# Tuning a nanobody against a regulator of ribonuclease activity B domain

The target is a regulator of ribonuclease activity B domain-containing protein from Pseudomonadota: MNARHTHDQDWPADADGDVFRRMQEDGFDFATPASIDFNVDFAEWPPSGELLSALAQRFNQVEVHEPDEYRGYISFIVSERVTYELVMSIQRLVSELAAPYGGICESWGVMQQP

The starting binder is this nanobody (VHH): EVQLVESGGGLVQPGGSLRLSCAASGFTISSYIMSWVRQAPGKGLEWIGRIFPDGFRYYNPSLKSLVTISRDNSKNTLYLQMNSLRAEDTATYYCARSEGGSFYLAYWGQGTTVTVSS

Co-folded model of the target and the binder:
Amino acid sequence: MNARHTHDQDWPADADGDVFRRMQEDGFDFATPASIDFNVDFAEWPPSGELLSALAQRFNQVEVHEPDEYRGYISFIVSERVTYELVMSIQRLVSELAAPYGGICESWGVMQQP
Amino acid sequence: EVQLVESGGGLVQPGGSLRLSCAASGFTISSYIMSWVRQAPGKGLEWIGRIFPDGFRYYNPSLKSLVTISRDNSKNTLYLQMNSLRAEDTATYYCARSEGGSFYLAYWGQGTTVTVSS
């Protein structure tokens, strides 16, 4: 039987793998679904309505954050168990959807639960 | 050892302003994503905003007009300016440092309490 803890120790030696190792060191509960925040950043603003529609079909909590003195972005939330494979697959899927419109999804996060 | 120490909280009247400070030690604040988070009594954590190493700032849209994040790299200190405070802004305010390129908040200060009351 292959335990999840053993797989977790093999996370890739990259920035996202480092985050998972730190979450494990902090005692993060990987077995309980968490609200996983993702950001989609854009080289040019605004994102197309076509992209917004595609994201809304996929995700329920798509929010547009208008630029101020800073760049604008889109955020969305996925409520699932946090795994490296999930995070990477979502970032890849959304980046593929966003690329024709100048968008990229390469940052994510979770809030610690009290 | 990484440490974050918030200060500047206290009692303020509605409509007032406060600037909170977060003194960091054990790391250089300009090398990390730094965040402000608050927790009102009996409520969950609420993200306020974050500042990236390049100075770019992301804010919670509901708070954007009321807050400004800044830092003084020579003092290794993060700031939160709050204006037009209301009773609902009563909370414990935390400064936090993320890990890697994520928004996961790996290091937290002890918090400083702001009470908005007449």

The site has two parts. The binder's CDR3 loop meets a target helix bearing Val19, Arg22, Met23 and Asp26, along with the target stretch from Ser107 to Gln112. CDR2 faces the target's Asp41, Tyr70, Arg71 and Tyr73. Numbering runs sequentially along each chain and follows no antibody scheme.

All structures and effects on binding here are computed, and none has been checked by experiment. Each step applies changes chosen by a script to the incumbent, the best design so far, and is compared with it.

## Step 1: Y58L/S102M

Y58L/S102M is disfavored by the calculation. Binder Tyr58 hydrogen-bonds to target Asp41 and Arg71 and rests on Tyr73, while binder Ser102 touches target Val19 and Trp108. Leucine cannot make those hydrogen bonds, but the variant has no reliable pose, and either change could be responsible.

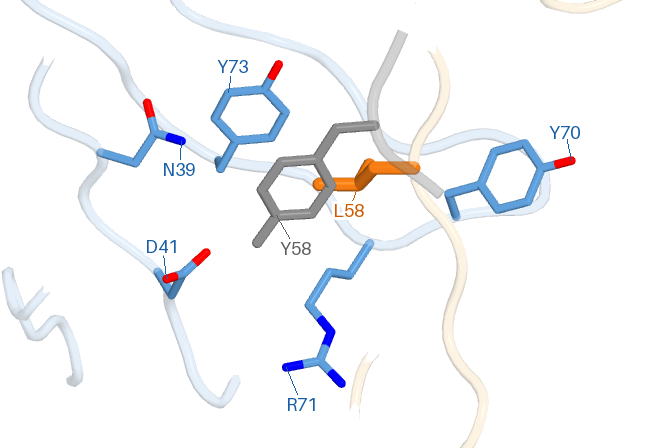
Y58L near target Asp41, Arg71 and Tyr73, with the old side chain gray, the new one orange and target residues blue. Dashes in these pictures mark polar contacts in a single prediction; the text follows the consensus of the predictions, so the two can differ.

## Step 2: Y58F

With Y58F alone, predicted affinity falls. Phenylalanine keeps the ring and removes only the hydroxyl. Although the new pose is uncertain, this suggests that the polar links to target Asp41 and Arg71 supply something a bare ring cannot.

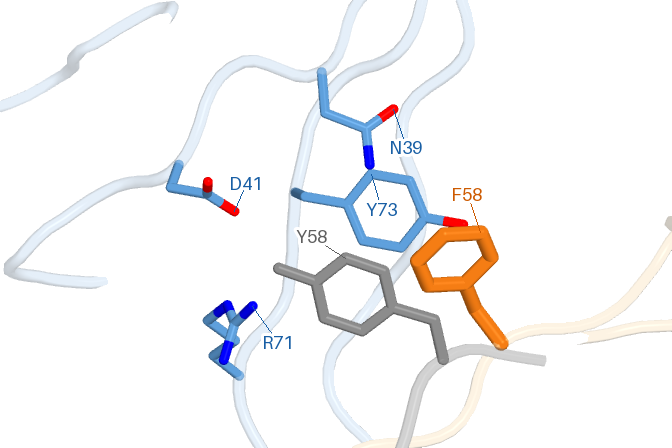
Y58F beside target Asn39, Asp41, Arg71 and Tyr73.

## Step 3: Y59I

Y59I is predicted to be tolerated, ranking about level with the incumbent. Isoleucine lies against target Tyr70 as the CDR2 tyrosine does, so this contact seems not to require a ring. Binder Arg57 and Lys64 each lose a hydrogen bond at no evident net cost. Tyr59 stays.

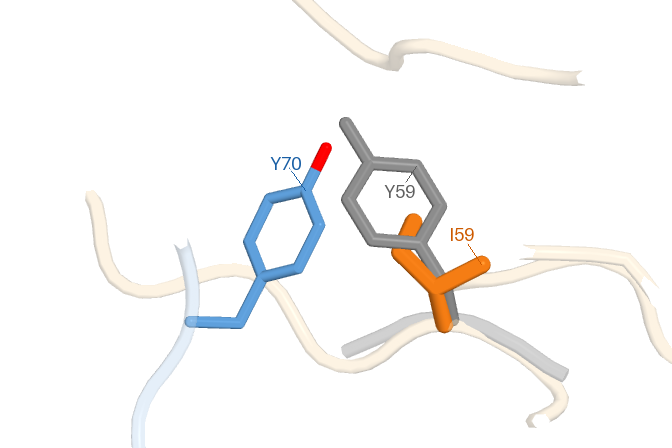
Y59I next to target Tyr70.

## Step 4: R57Y/Y107E

R57Y/Y107E is superior by the score and becomes the incumbent. In CDR3, Tyr107 contacts and hydrogen-bonds to target Arg22, whereas Glu107 forms a salt bridge with it. In CDR2, Arg57 hydrogen-bonds to target Tyr70, whereas Tyr57 finds no lasting partner. The new charge pair is the likelier source of the gain, though neither change is tested alone.

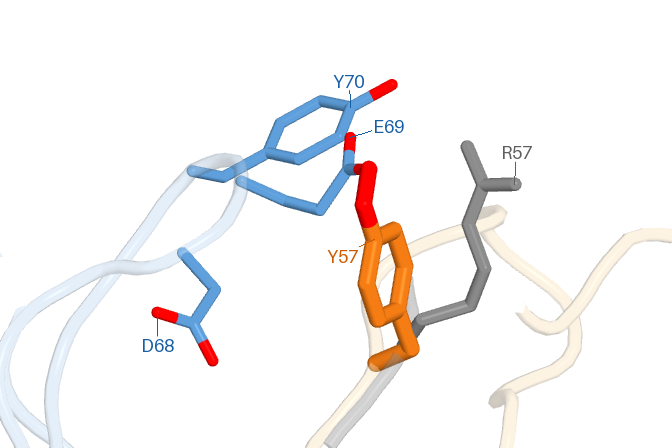
R57Y with target Asp68, Glu69 and Tyr70.

## Step 5: F56M/Y104W

After F56M/Y104W, the modelled interaction gets much weaker. Binder Phe56 leans on target Tyr70 and Arg71. Binder Tyr104 nestles among target Val19, Met23, Val110 and Gln112 and hydrogen-bonds to Asp26. Tryptophan is bulkier and lacks the hydroxyl, so it may fit poorly, but there is no dependable pose to confirm this.

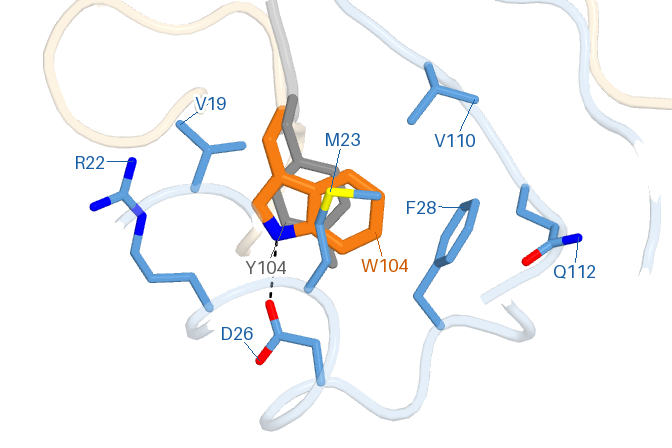
Y104W among target Val19, Met23, Asp26 and Val110.

## Step 6: E99R/L105I

E99R/L105I is predicted to be severely damaging. Binder Glu99 touches target Val19 and forms a salt bridge with Arg22, while the backbone of binder Leu105 hydrogen-bonds to target Gln112. The variant cannot be placed with confidence, but turning attraction to Arg22 into repulsion is a plausible cause.

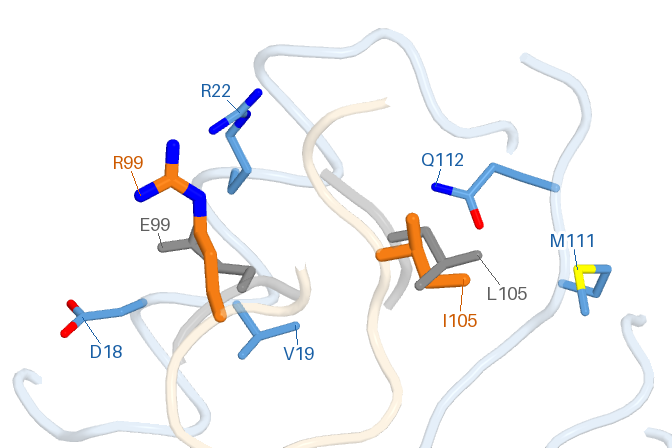
E99R/L105I laid onto the incumbent's pose, near target Val19, Arg22 and Gln112.

## Step 7: S102K/Y104R

Predicted affinity falls steeply with S102K/Y104R. Both original CDR3 residues touch target Val19, and Tyr104 also covers target Met23 and Val110. The new geometry is unresolved, but long, positive side chains probably suit this greasy patch poorly, especially with target Arg22 nearby.

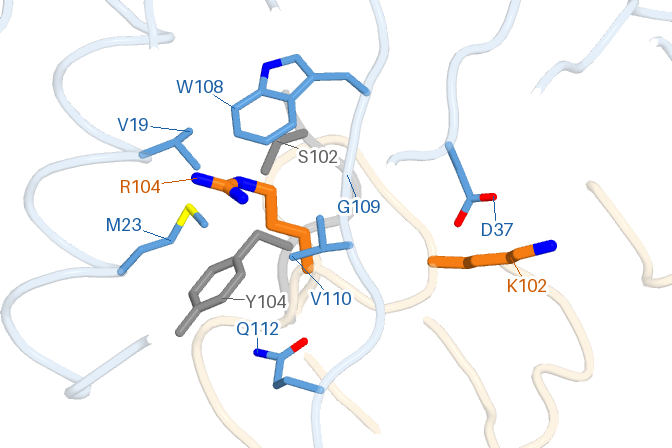
S102K/Y104R overlaid on the incumbent's pose, with target Val19, Met23 and Trp108.

## Step 8: S102D/F103Y

The calculation strongly disfavors S102D/F103Y. Binder Phe103 sits against target Asn39, Ser107, Trp108 and Gly109, and its backbone hydrogen-bonds to that of Trp108. An added hydroxyl may crowd this spot, or binder Asp102 may be uncomfortable beside target Val19. No trustworthy pose emerges to separate these ideas.

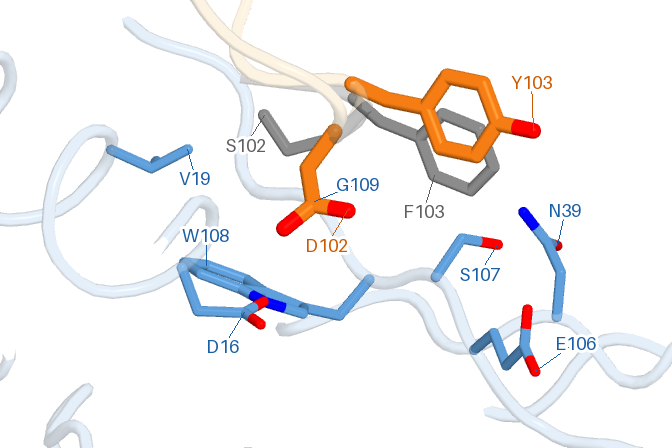
S102D/F103Y with target Val19, Asn39, Ser107 and Trp108.

## Step 9: A106Q

A106Q is far inferior by the score. Binder Ala106 lies against target Arg22 and hydrogen-bonds to it through the backbone. Glutamine could make the same backbone bond, so its greater size is the natural suspect, though its placement is uncertain.

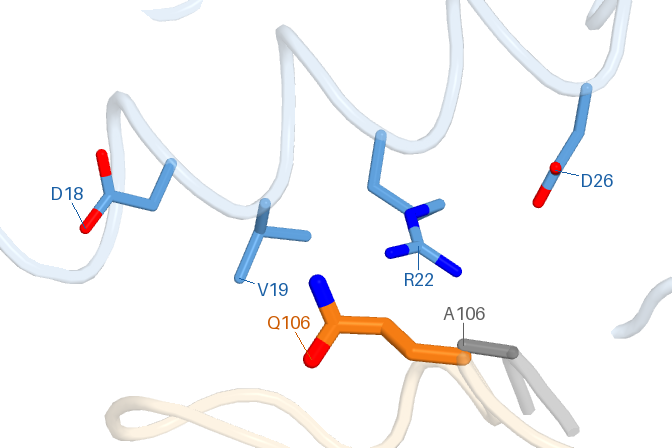
A106Q near target Asp18, Val19, Arg22 and Asp26.

## Step 10: Y57M/F103Y

Y57M/F103Y makes the modelled interaction much weaker, and no clear pose results. Binder Tyr57 has no stable target contact to lose, while Phe103 is closely engaged around target Trp108. Both variants carrying F103Y fare badly, which casts suspicion on the hydroxyl without isolating it.

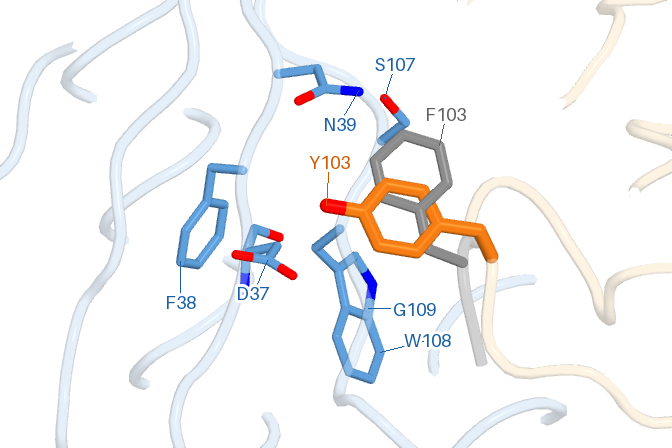
F103Y beside target Asn39, Ser107, Trp108 and Gly109.

## Step 11: F56A/G101N

Predicted affinity rises with F56A/G101N, and both changes are carried forward. Where binder Phe56 rests on target Tyr70 and Arg71, Ala56 only grazes Tyr70. In CDR3, Gly101 has no regular partner, and Asn101 just brushes target Ala15, Glu106 and Ser107. These faint contacts do not explain the gain.

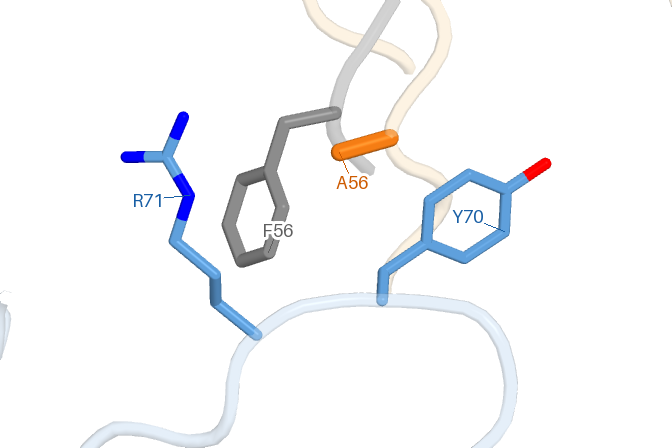
F56A facing target Tyr70 and Arg71.

## Step 12: Y104W/L105T

Y104W/L105T is heavily disfavored by the calculation. In the incumbent, Tyr104 covers target Val19 and Met23 and hydrogen-bonds to Asp26 and Gln112, and the binder's Leu105 backbone also bonds to Gln112. The variant's contacts are uncertain. As in step 5, tryptophan may be too large, though again it has a companion change.

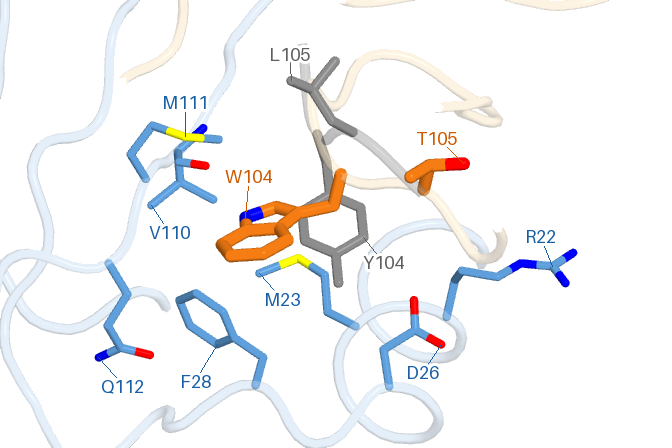
Y104W/L105T with target Met23, Asp26, Met111 and Gln112.

## Step 13: Y104R/E107M

With Y104R/E107M, predicted affinity drops sharply. Methionine cannot keep binder Glu107's salt bridge to target Arg22, and arginine replaces the ring that covers target Val19 and Met23. Either loss could matter, and the model offers no convincing pose.

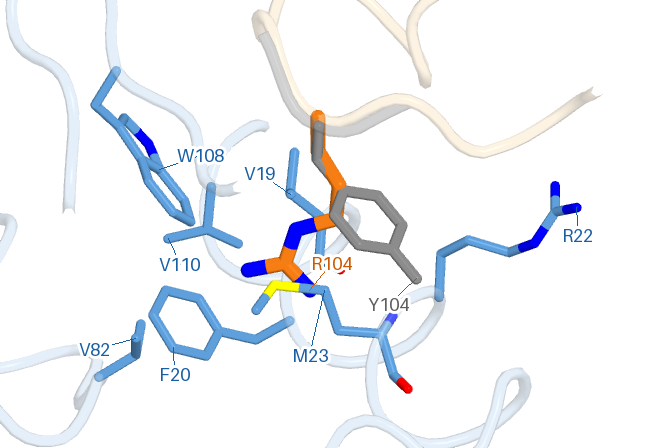
Y104R placed on the incumbent's pose, among target Val19, Arg22, Met23 and Val110.

## Step 14: Y58R

Y58R is predicted to be highly advantageous and gives a new incumbent. By now, binder Tyr58 only rests on target Tyr73, without its starting hydrogen bonds. Arg58 keeps that contact and adds a salt bridge to target Asp41. The charge pair probably drives the gain, which comes even though binder Tyr104 and Leu105 lose contacts with target Gln112. A preference for a polar partner at Asp41 also fits the earlier results with leucine and phenylalanine.

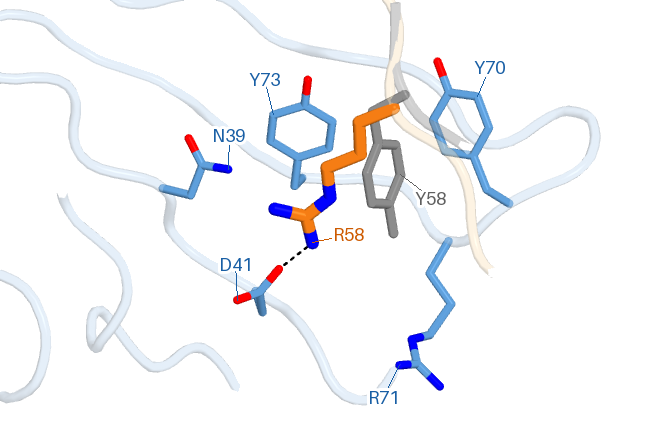
Y58R alongside target Asp41, Arg71 and Tyr73.

## Step 15: F103H/L105K

F103H/L105K proves much inferior by the score. Binder Phe103 contacts target Asn39, Ser107 and Trp108, and binder Leu105 now lies on target Met111. Both changes put polar groups in place of hydrophobic ones, which may spoil the packing, although the resulting pose is unreliable.

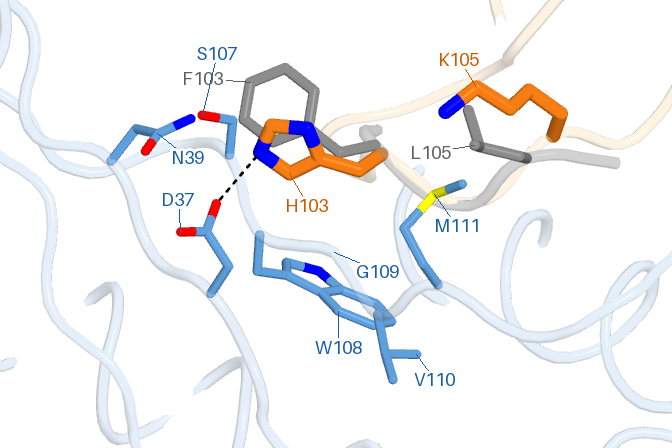
F103H/L105K near target Asn39, Trp108 and Met111.

## Step 16: D54Q/R58G

The modelled interaction gets far weaker with D54Q/R58G. Two CDR2 salt bridges disappear: Asp54 with target Arg71, and Arg58 with target Asp41. Gln54 merely rests on target Tyr70, and Gly58 hardly reaches target Tyr73. Binder Lys64 also loses its bridge to target Asp68. New contacts with target Gln112 apparently cannot make up for the missing charge pairs.

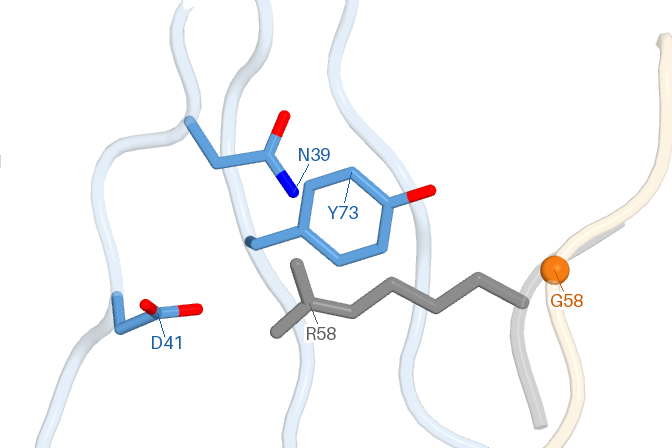
R58G with target Asn39, Asp41 and Tyr73.

## Step 17: L105W/E107Q

L105W/E107Q is predicted to be very damaging. Binder Trp105 engages target Gln112 instead of Met111, and framework Val37, Leu45 and Trp47 lose Met111 as well. Binder Gln107 only skims target Arg22, where glutamate forms a salt bridge. The disrupted hydrophobic cluster and the lost charge are both plausible causes.

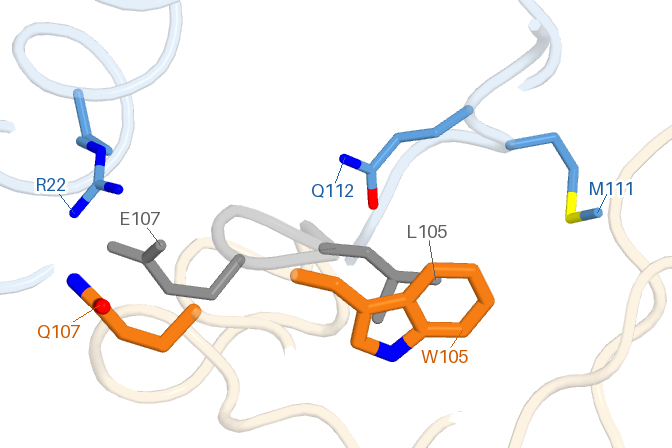
L105W/E107Q beside target Arg22, Met111 and Gln112.

## Step 18: A106D

A106D is strongly disfavored by the calculation. Asp106 keeps alanine's packing and backbone bond with target Arg22 and even adds a salt bridge, so the local contacts do not explain the result. Elsewhere, binder Lys64 loses its bridge to target Asp68. Together with A106Q, this suggests that position 106 prefers a small, nonpolar side chain.

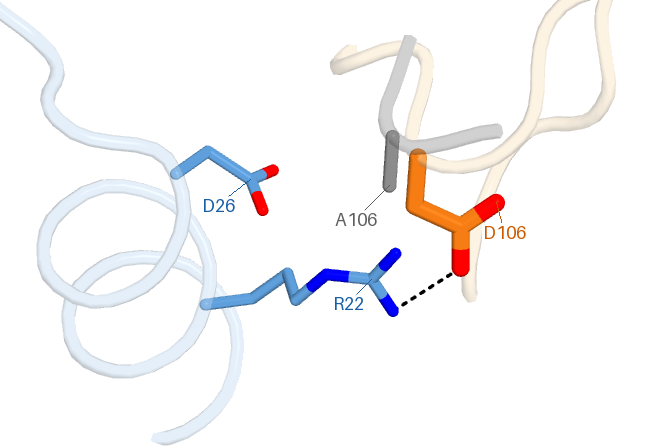
A106D next to target Arg22 and Asp26.

## The final design: F56A/R57Y/Y58R/G101N/Y107E

The best design overall is the incumbent from step 14: EVQLVESGGGLVQPGGSLRLSCAASGFTISSYIMSWVRQAPGKGLEWIGRIFPDGAYRYNPSLKSLVTISRDNSKNTLYLQMNSLRAEDTATYYCARSEGNSFYLAEWGQGTTVTVSS

It is far superior to the start by the score, and its interface is predicted with confidence.

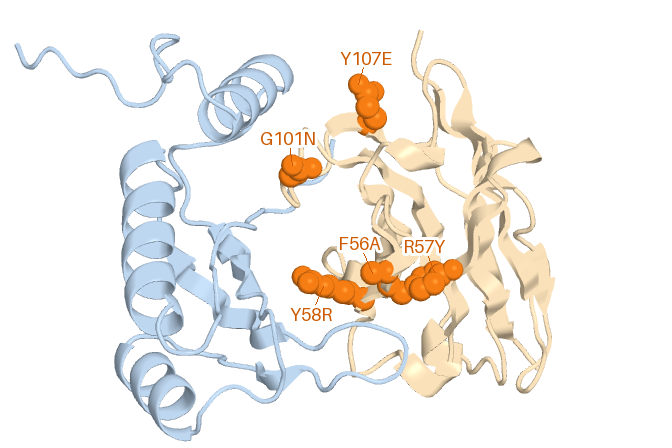
The final complex, with the target pale blue, the binder pale orange and side chains that differ from the start as orange spheres.

## What this target wants from a binder

The predictions favor well-placed charge pairs. The clearest is binder Arg58 with target Asp41, the only gain traced to a single change. Binder Asp54 pairs with target Arg71, binder Lys64 with target Asp68, and binder Glu99 and Glu107 with target Arg22. Variants that remove or reverse the charge at binder position 54, 58, 99 or 107 all rank far lower, though each carries two changes.

In CDR3, the models favor keeping Phe103 against target Trp108, Tyr104 on target Val19 and Met23 with a hydrogen bond to Asp26, and Leu105 with the hydrophobic framework residues around target Met111. Every replacement tried at these three positions, always in a paired change, accompanies a large predicted loss. Binder positions 56, 57 and 59 look more forgiving.

The calculations argue against extra bulk or positive charge at binder positions 103 to 105, and against a purely nonpolar residue at 58. They also favor leaving binder Ala106 small: even a replacement that adds a salt bridge there lowers predicted affinity.